The target is the head-tail connector protein of Carnobacterium maltaromaticum, and the starting design is a 92-residue minibinder. Every structure and binding outcome here is a computational prediction, and none comes from an assay.

Target sequence: MGEKDLERIKNYVKVDHDFDDDLLQEQYELAEQEIIDSVDRKADINEMREIKQFNYAALILTKHFYDNRGVVSSQNMLKISHSYATLVQKIRGLWYVDH

Starting design: SEEVEKEAKKIFRKLAKIYGIPYSENLAKLLKLMVKHGIKNGASPEDIKKSIKNFFRFFANVDFEDEDDEEEDEEWEEIYELFDELIKLLAQ

The binder docks mainly through helices 2 and 3. Along helix 2, its K29, L30 and L33 rest against a target helix bearing L23, E26, Q27 and L30, while its N26 hydrogen-bonds to target E34, D37 and the Q33 backbone. Binder M34 and H37 reach the target loop around R69. From helix 3, binder F55, F58 and F59 cover a largely hydrophobic target surface that includes L61, F65, M77, I80 and Y84. Each candidate is built on the incumbent, the best design so far, and compared with it.

## Candidate 1: L33K

L33K leaves the binder's predicted hold on the target far looser than the incumbent's. The helix 2 leucine lies against target L23 and E26. Lysine could in principle pair with that glutamate, but no reliable docking emerges, which suggests that nonpolar cover matters more here. The starting design stays.

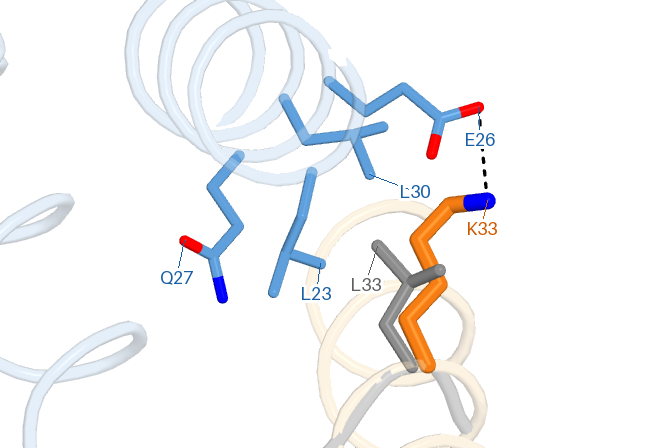
L33K beside target L23, E26, Q27 and L30, with the old side chain gray, the new one orange and target residues blue. Throughout, dashed lines are the polar contacts of just the one model drawn; a bond that most other predictions lack is treated as absent in the text.

## Candidate 2: N26Q, N54A, F58Y

In terms of binding, N26Q, N54A and F58Y presumably make the binder much inferior to the incumbent. They lengthen the amide that bonds to target E34 and D37, trim a side chain touching target M77, and add a hydroxyl to the ring near target L61 and I80. The variant's placement is uncertain, and no single mutation can be blamed.

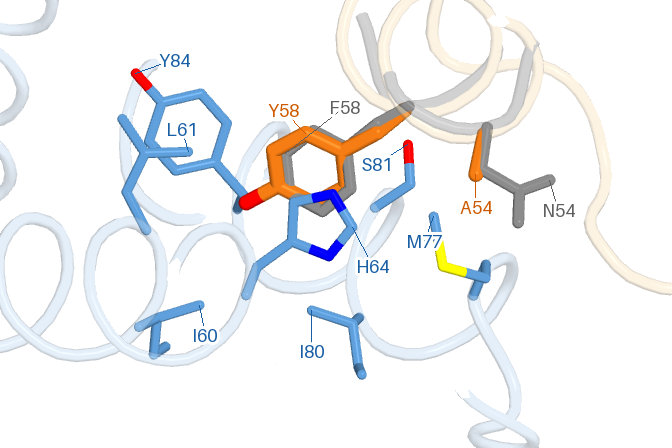
F58Y and N54A laid onto the earlier pose, near target L61, H64, M77, I80 and Y84.

## Candidate 3: I48L, F58W, N61E

For the I48L, F58W and N61E variant, the predicted strength of binding persists. Binder W58 fills much the same site as phenylalanine and hydrogen-bonds to the target M77 backbone. Binder E61 gives up the bond to target S81, while position 48 hardly meets the target either way. Gains and losses may cancel, and the incumbent stays.

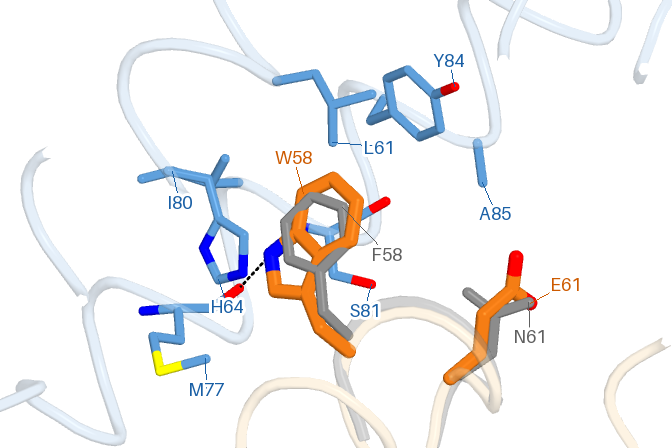
F58W and N61E among target L61, H64, M77, S81, Y84 and A85.

## Candidate 4: D47R, S51T, F55Y

D47R, S51T and F55Y loosen the modelled hold considerably. On helix 3, position 47 loses target V72, and position 51 moves its backbone bond from target V71 to N68. Binder Y55 keeps target F65 and bonds to its backbone, but binder K50 also leaves V72. A poorer fit along this loop may outweigh the new bonds.

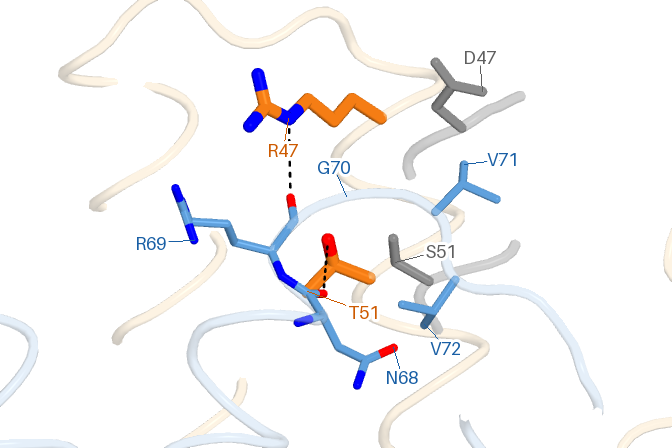
S51T and D47R beside target N68, R69, G70, V71 and V72.

## Candidate 5: L27E

As a partner for the target, the L27E binder is predicted to be on par with the incumbent. Glutamate still touches target E34, now bringing like charges together, and binder S24 loses its bond to that residue. Binder M34 gains target F65, so small adjustments may offset the repulsion. The mutation is not kept.

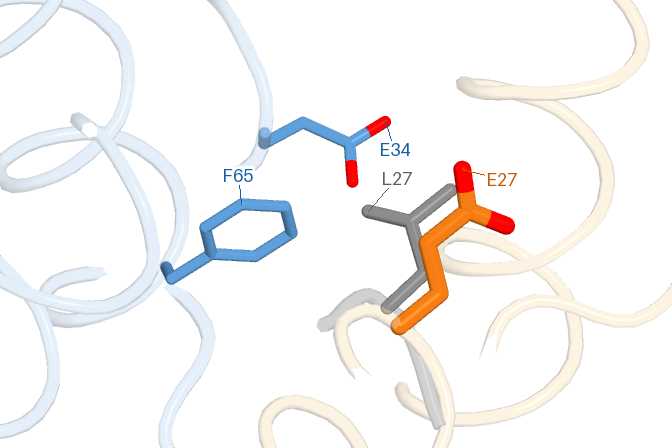
L27E with target E34 and F65.

## Candidate 6: L33N

With L33N, the computed strength of binding shrinks sharply. Asparagine hydrogen-bonds to target E26 but abandons the leucine's contact with target L23. Taken with L33K, this suggests that a polar group is a poor substitute for hydrophobic contact here, even when it finds a partner.

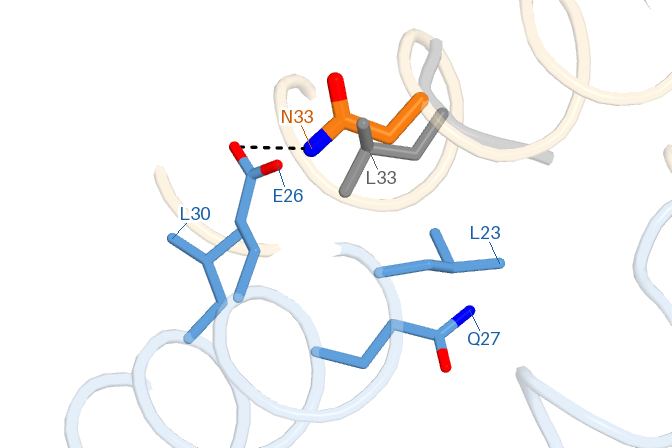
L33N facing target L23, E26, Q27 and L30.

## Candidate 7: N26R, F59Y, F64D

N26R, F59Y and F64D leave the predicted grip much looser. The binder trades away the asparagine bonded to target E34 and D37, adds a hydroxyl near target L61 and F65, and puts a charge where a ring meets target M77 and L78. Any of these could hurt, and no dependable pose remains to tell them apart.

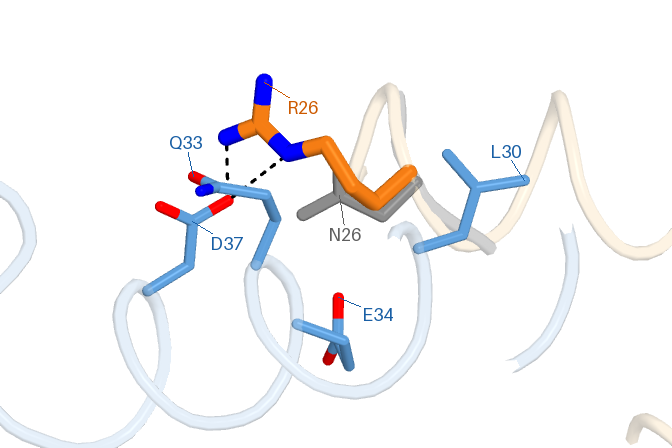
N26R near target L30, Q33, E34 and D37.

## Candidate 8: F64Y

F64Y presumably makes the binder neither better nor worse at binding than the incumbent. The loop phenylalanine leans on target M77 and L78, whereas tyrosine makes no lasting contact. That contact therefore seems dispensable, and the starting design remains the incumbent.

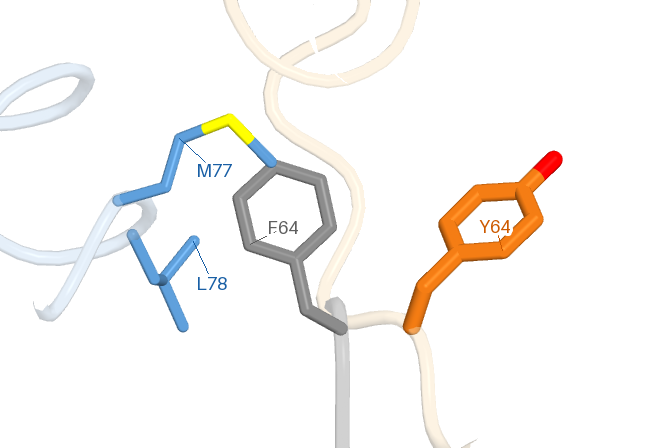
F64Y with target M77 and L78.

## Candidate 9: S24I, N26K, K29I

For S24I, N26K and K29I together, expected binding strength falls steeply. Binder S24 and N26 both hydrogen-bond to target E34, and K29 lies against target L30. The variant does not settle into a trustworthy position. Disrupting the small polar groups around E34 is a plausible cause, though the mutations are not separated.

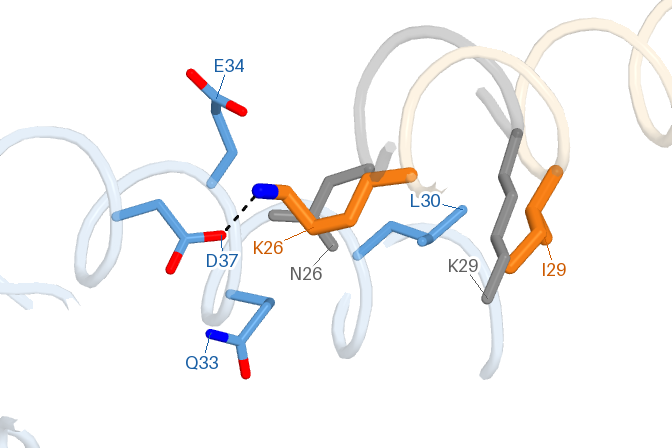
N26K and K29I near target L30, Q33, E34 and D37.

## Candidate 10: G38Q

G38Q leaves the predicted hold tighter than the incumbent's. The helix 2 glycine only grazes target R69 and G70, while glutamine reaches the target N68 backbone with a hydrogen bond. Loops often expose backbone groups that suit an amide, and glutamine also favors a helix more than glycine does. Although binder L30 loses target F65, and binder M34 and H37 lose contacts with target R69, this design becomes the incumbent.

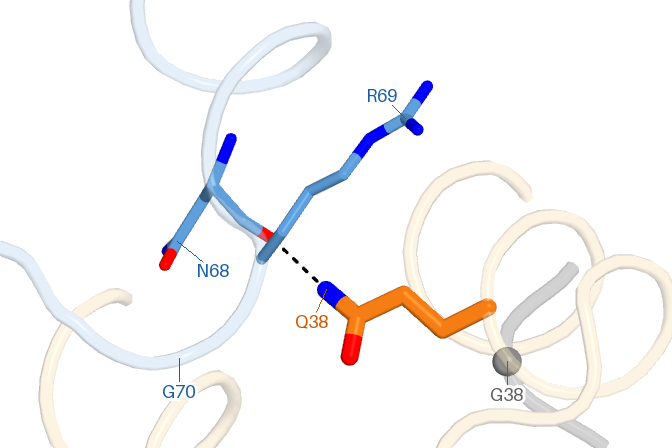
G38Q beside target N68, R69 and G70.

## Candidate 11: K29I, M34N, S51N

In binding terms, K29I, M34N and S51N presumably make the binder inferior to the new incumbent. Binder I29 keeps target L30, and position 51 stays marginal. Binder N34 replaces methionine's contact with target N68 by hydrogen bonds to target Q27 and the F65 backbone. Binder L33 slips off target L23, so polar bonds may again come at the cost of nonpolar contact.

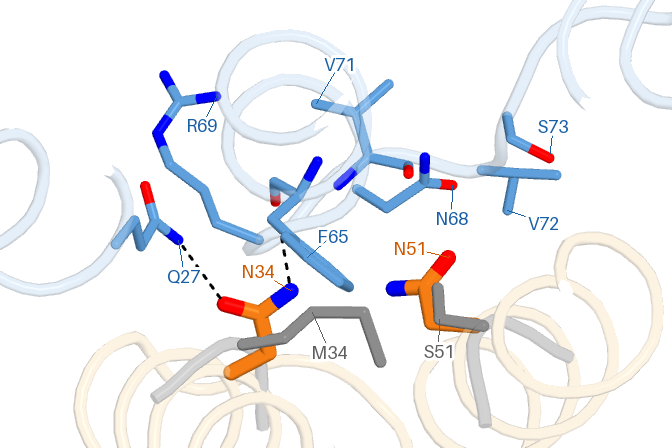
M34N and S51N near target Q27, F65, N68, R69 and V71.

## Candidate 12: L27F, Q38H, F58W

For the L27F, Q38H and F58W variant, modelled binding strength drops heavily, and the docking becomes uncertain. The mutations add bulk beside target E34, remove the glutamine bonded to target N68, and enlarge the ring near target L61. Since W58 is tolerated in candidate 3, suspicion leans toward the other two or the combination.

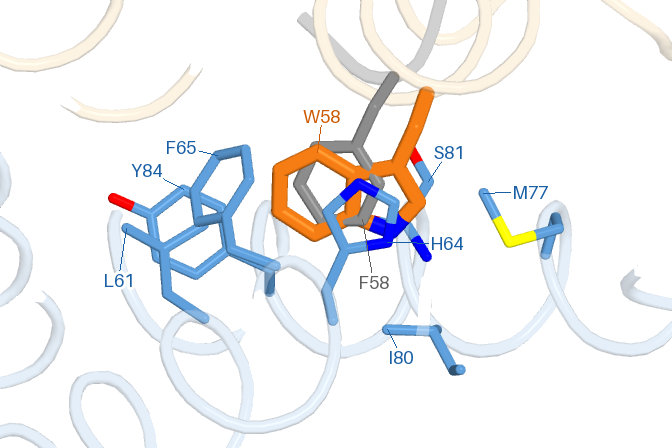
F58W among target L61, H64, F65, M77, I80 and Y84.

## Candidate 13: M34L

M34L loosens the binder's computed hold. The helix 2 methionine rests on target N68, while leucine shifts to target R69. Other contacts are gained, so the contacts alone do not explain the decline. Methionine's longer, unbranched chain may fit better than either leucine or the earlier asparagine.

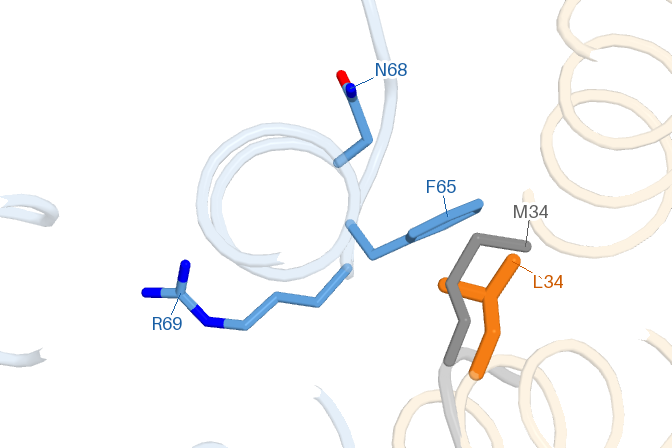
M34L with target F65, N68 and R69.

## Candidate 14: L30M, Q38S, F55M

L30M, Q38S and F55M are predicted to make the binder a poorer partner than the incumbent. Binder M30 extends its reach to target A31, L61 and F65, and M55 keeps target F65. Binder S38 bonds to the target backbone at R69 instead of N68. Losing the glutamine or the aromatic ring could be responsible, but broader contact evidently guarantees no gain.

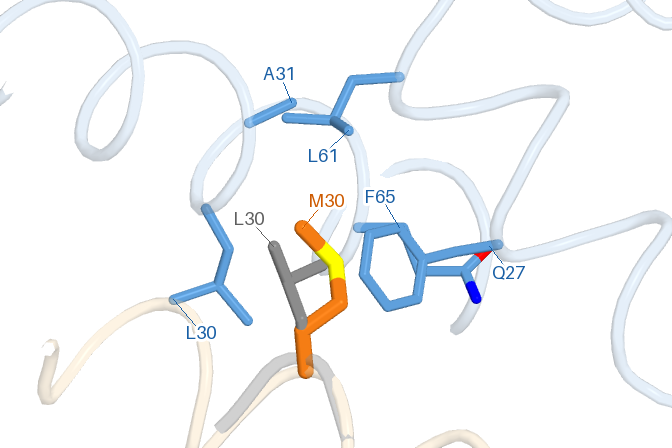
L30M among target Q27, L30, A31, L61 and F65.

## Candidate 15: H37W

With H37W, the predicted strength of binding shrinks. In the incumbent, this helix 2 histidine hydrogen-bonds to target D20 and touches target L23 and Y66. Tryptophan gives these up to lie against target R69 and G70. In this setting, the larger ring apparently does not repay what is lost.

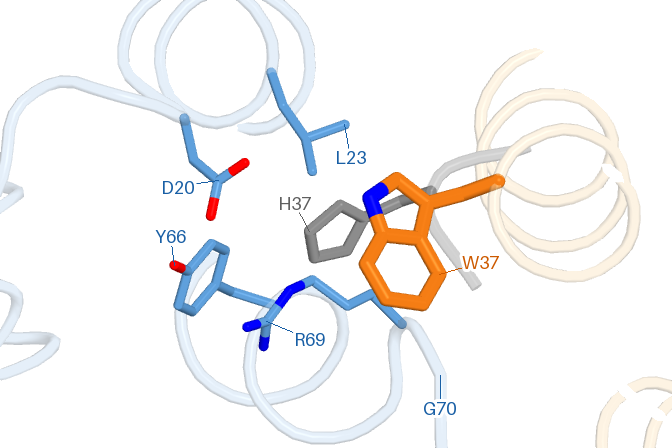
H37W near target D20, L23, Y66, R69 and G70.

## Candidate 16: A28L

A28L leaves the expected hold looser. Neither alanine nor leucine at this helix 2 position keeps contact with the target, and the contacts gained elsewhere offer no explanation. The extra bulk may act indirectly, through the binder's own packing.

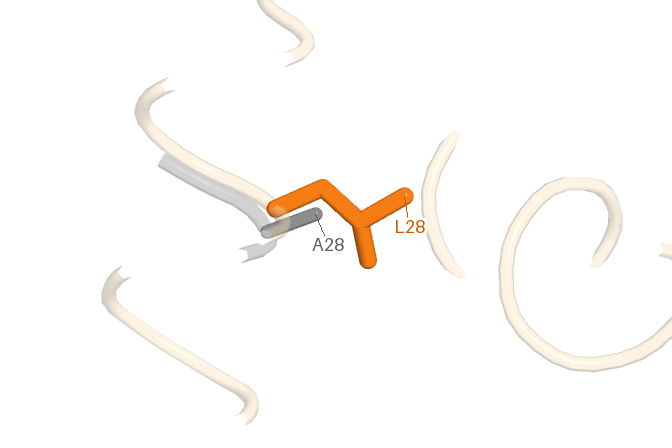
A28L, with no target residue close enough to draw.

## Candidate 17: N26R

For binding the target, N26R presumably makes the binder inferior to the incumbent. Arginine forms a salt bridge with target D37 and lies along target L30, Q33 and E34, but loses asparagine's bond to the Q33 backbone. Every longer side chain tried here appears in a weaker design, so a compact amide may suit this acidic patch better than a complementary charge.

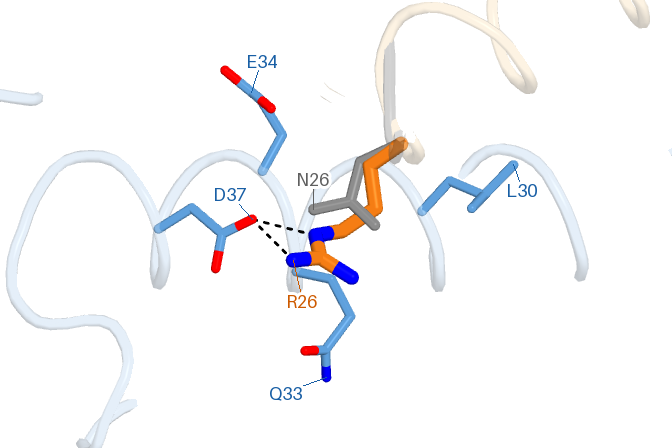
N26R against target L30, Q33, E34 and D37.

## Candidate 18: H37W, F58I, F59W

For the H37W, F58I and F59W variant, the predicted strength of binding grows, and it becomes the incumbent. The pose shifts. Binder I58 retreats to target H64 and M77, while W59 keeps target L61 and F65 and takes over I80. Binder W37 lies against target R69 and G70, this time retaining the bond to target D20.

Because H37W alone is predicted to weaken binding, the gain depends on one or both helix 3 mutations, perhaps in concert with it. A smaller residue at 58 may make room for the larger ring at 59 and let the binder reseat.

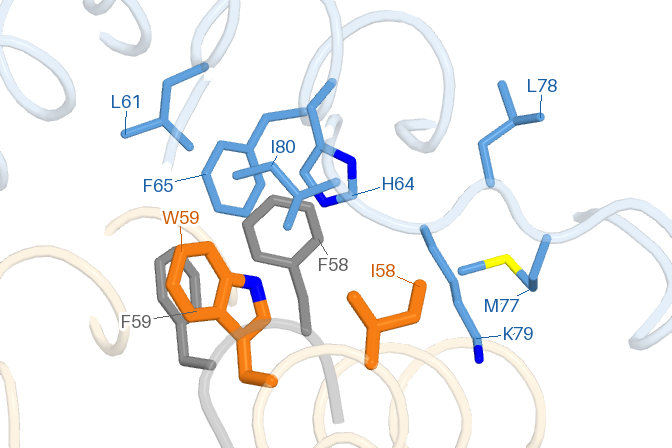
F58I and F59W among target L61, H64, F65, M77 and I80.

## The final design

Candidate 18 is the best overall, carrying H37W, G38Q, F58I and F59W. It is predicted to bind better than the start, with a confidently modelled interface in which binder Q38 now bonds to the backbone of target R69 and G70.

Final sequence: SEEVEKEAKKIFRKLAKIYGIPYSENLAKLLKLMVKWQIKNGASPEDIKKSIKNFFRIWANVDFEDEDDEEEDEEWEEIYELFDELIKLLAQ

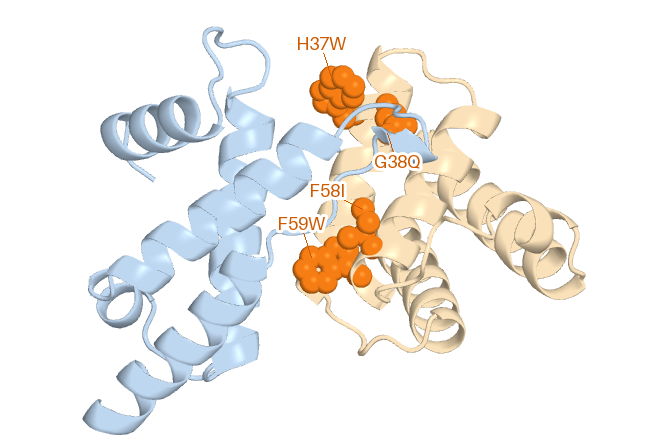
The final complex, with the target pale blue, the binder pale orange and side chains that differ from the start as orange spheres.

## What this target wants

The predictions favor hydrophobic side chains through the middle of the interface: binder L33 against target L23, binder L30 and F55 against target F65, and methionine at 34 beside the target's R69 loop. The target surface around L61, M77 and I80 accepts binder I58 with W59, a pair favored here in company with W37.

At the edges, they favor well-placed neutral hydrogen bonders: binder N26 for target E34 and D37, and binder Q38 for the backbone of the target loop. Binder positions 27 and 64 tolerate the single changes tried, without benefit.

They argue against polar or charged residues at binder position 33, longer side chains at 26, leucine at 28 or 34, and tryptophan at 37 without the helix 3 changes. An added hydrogen bond or salt bridge is worth judging by the fit it displaces.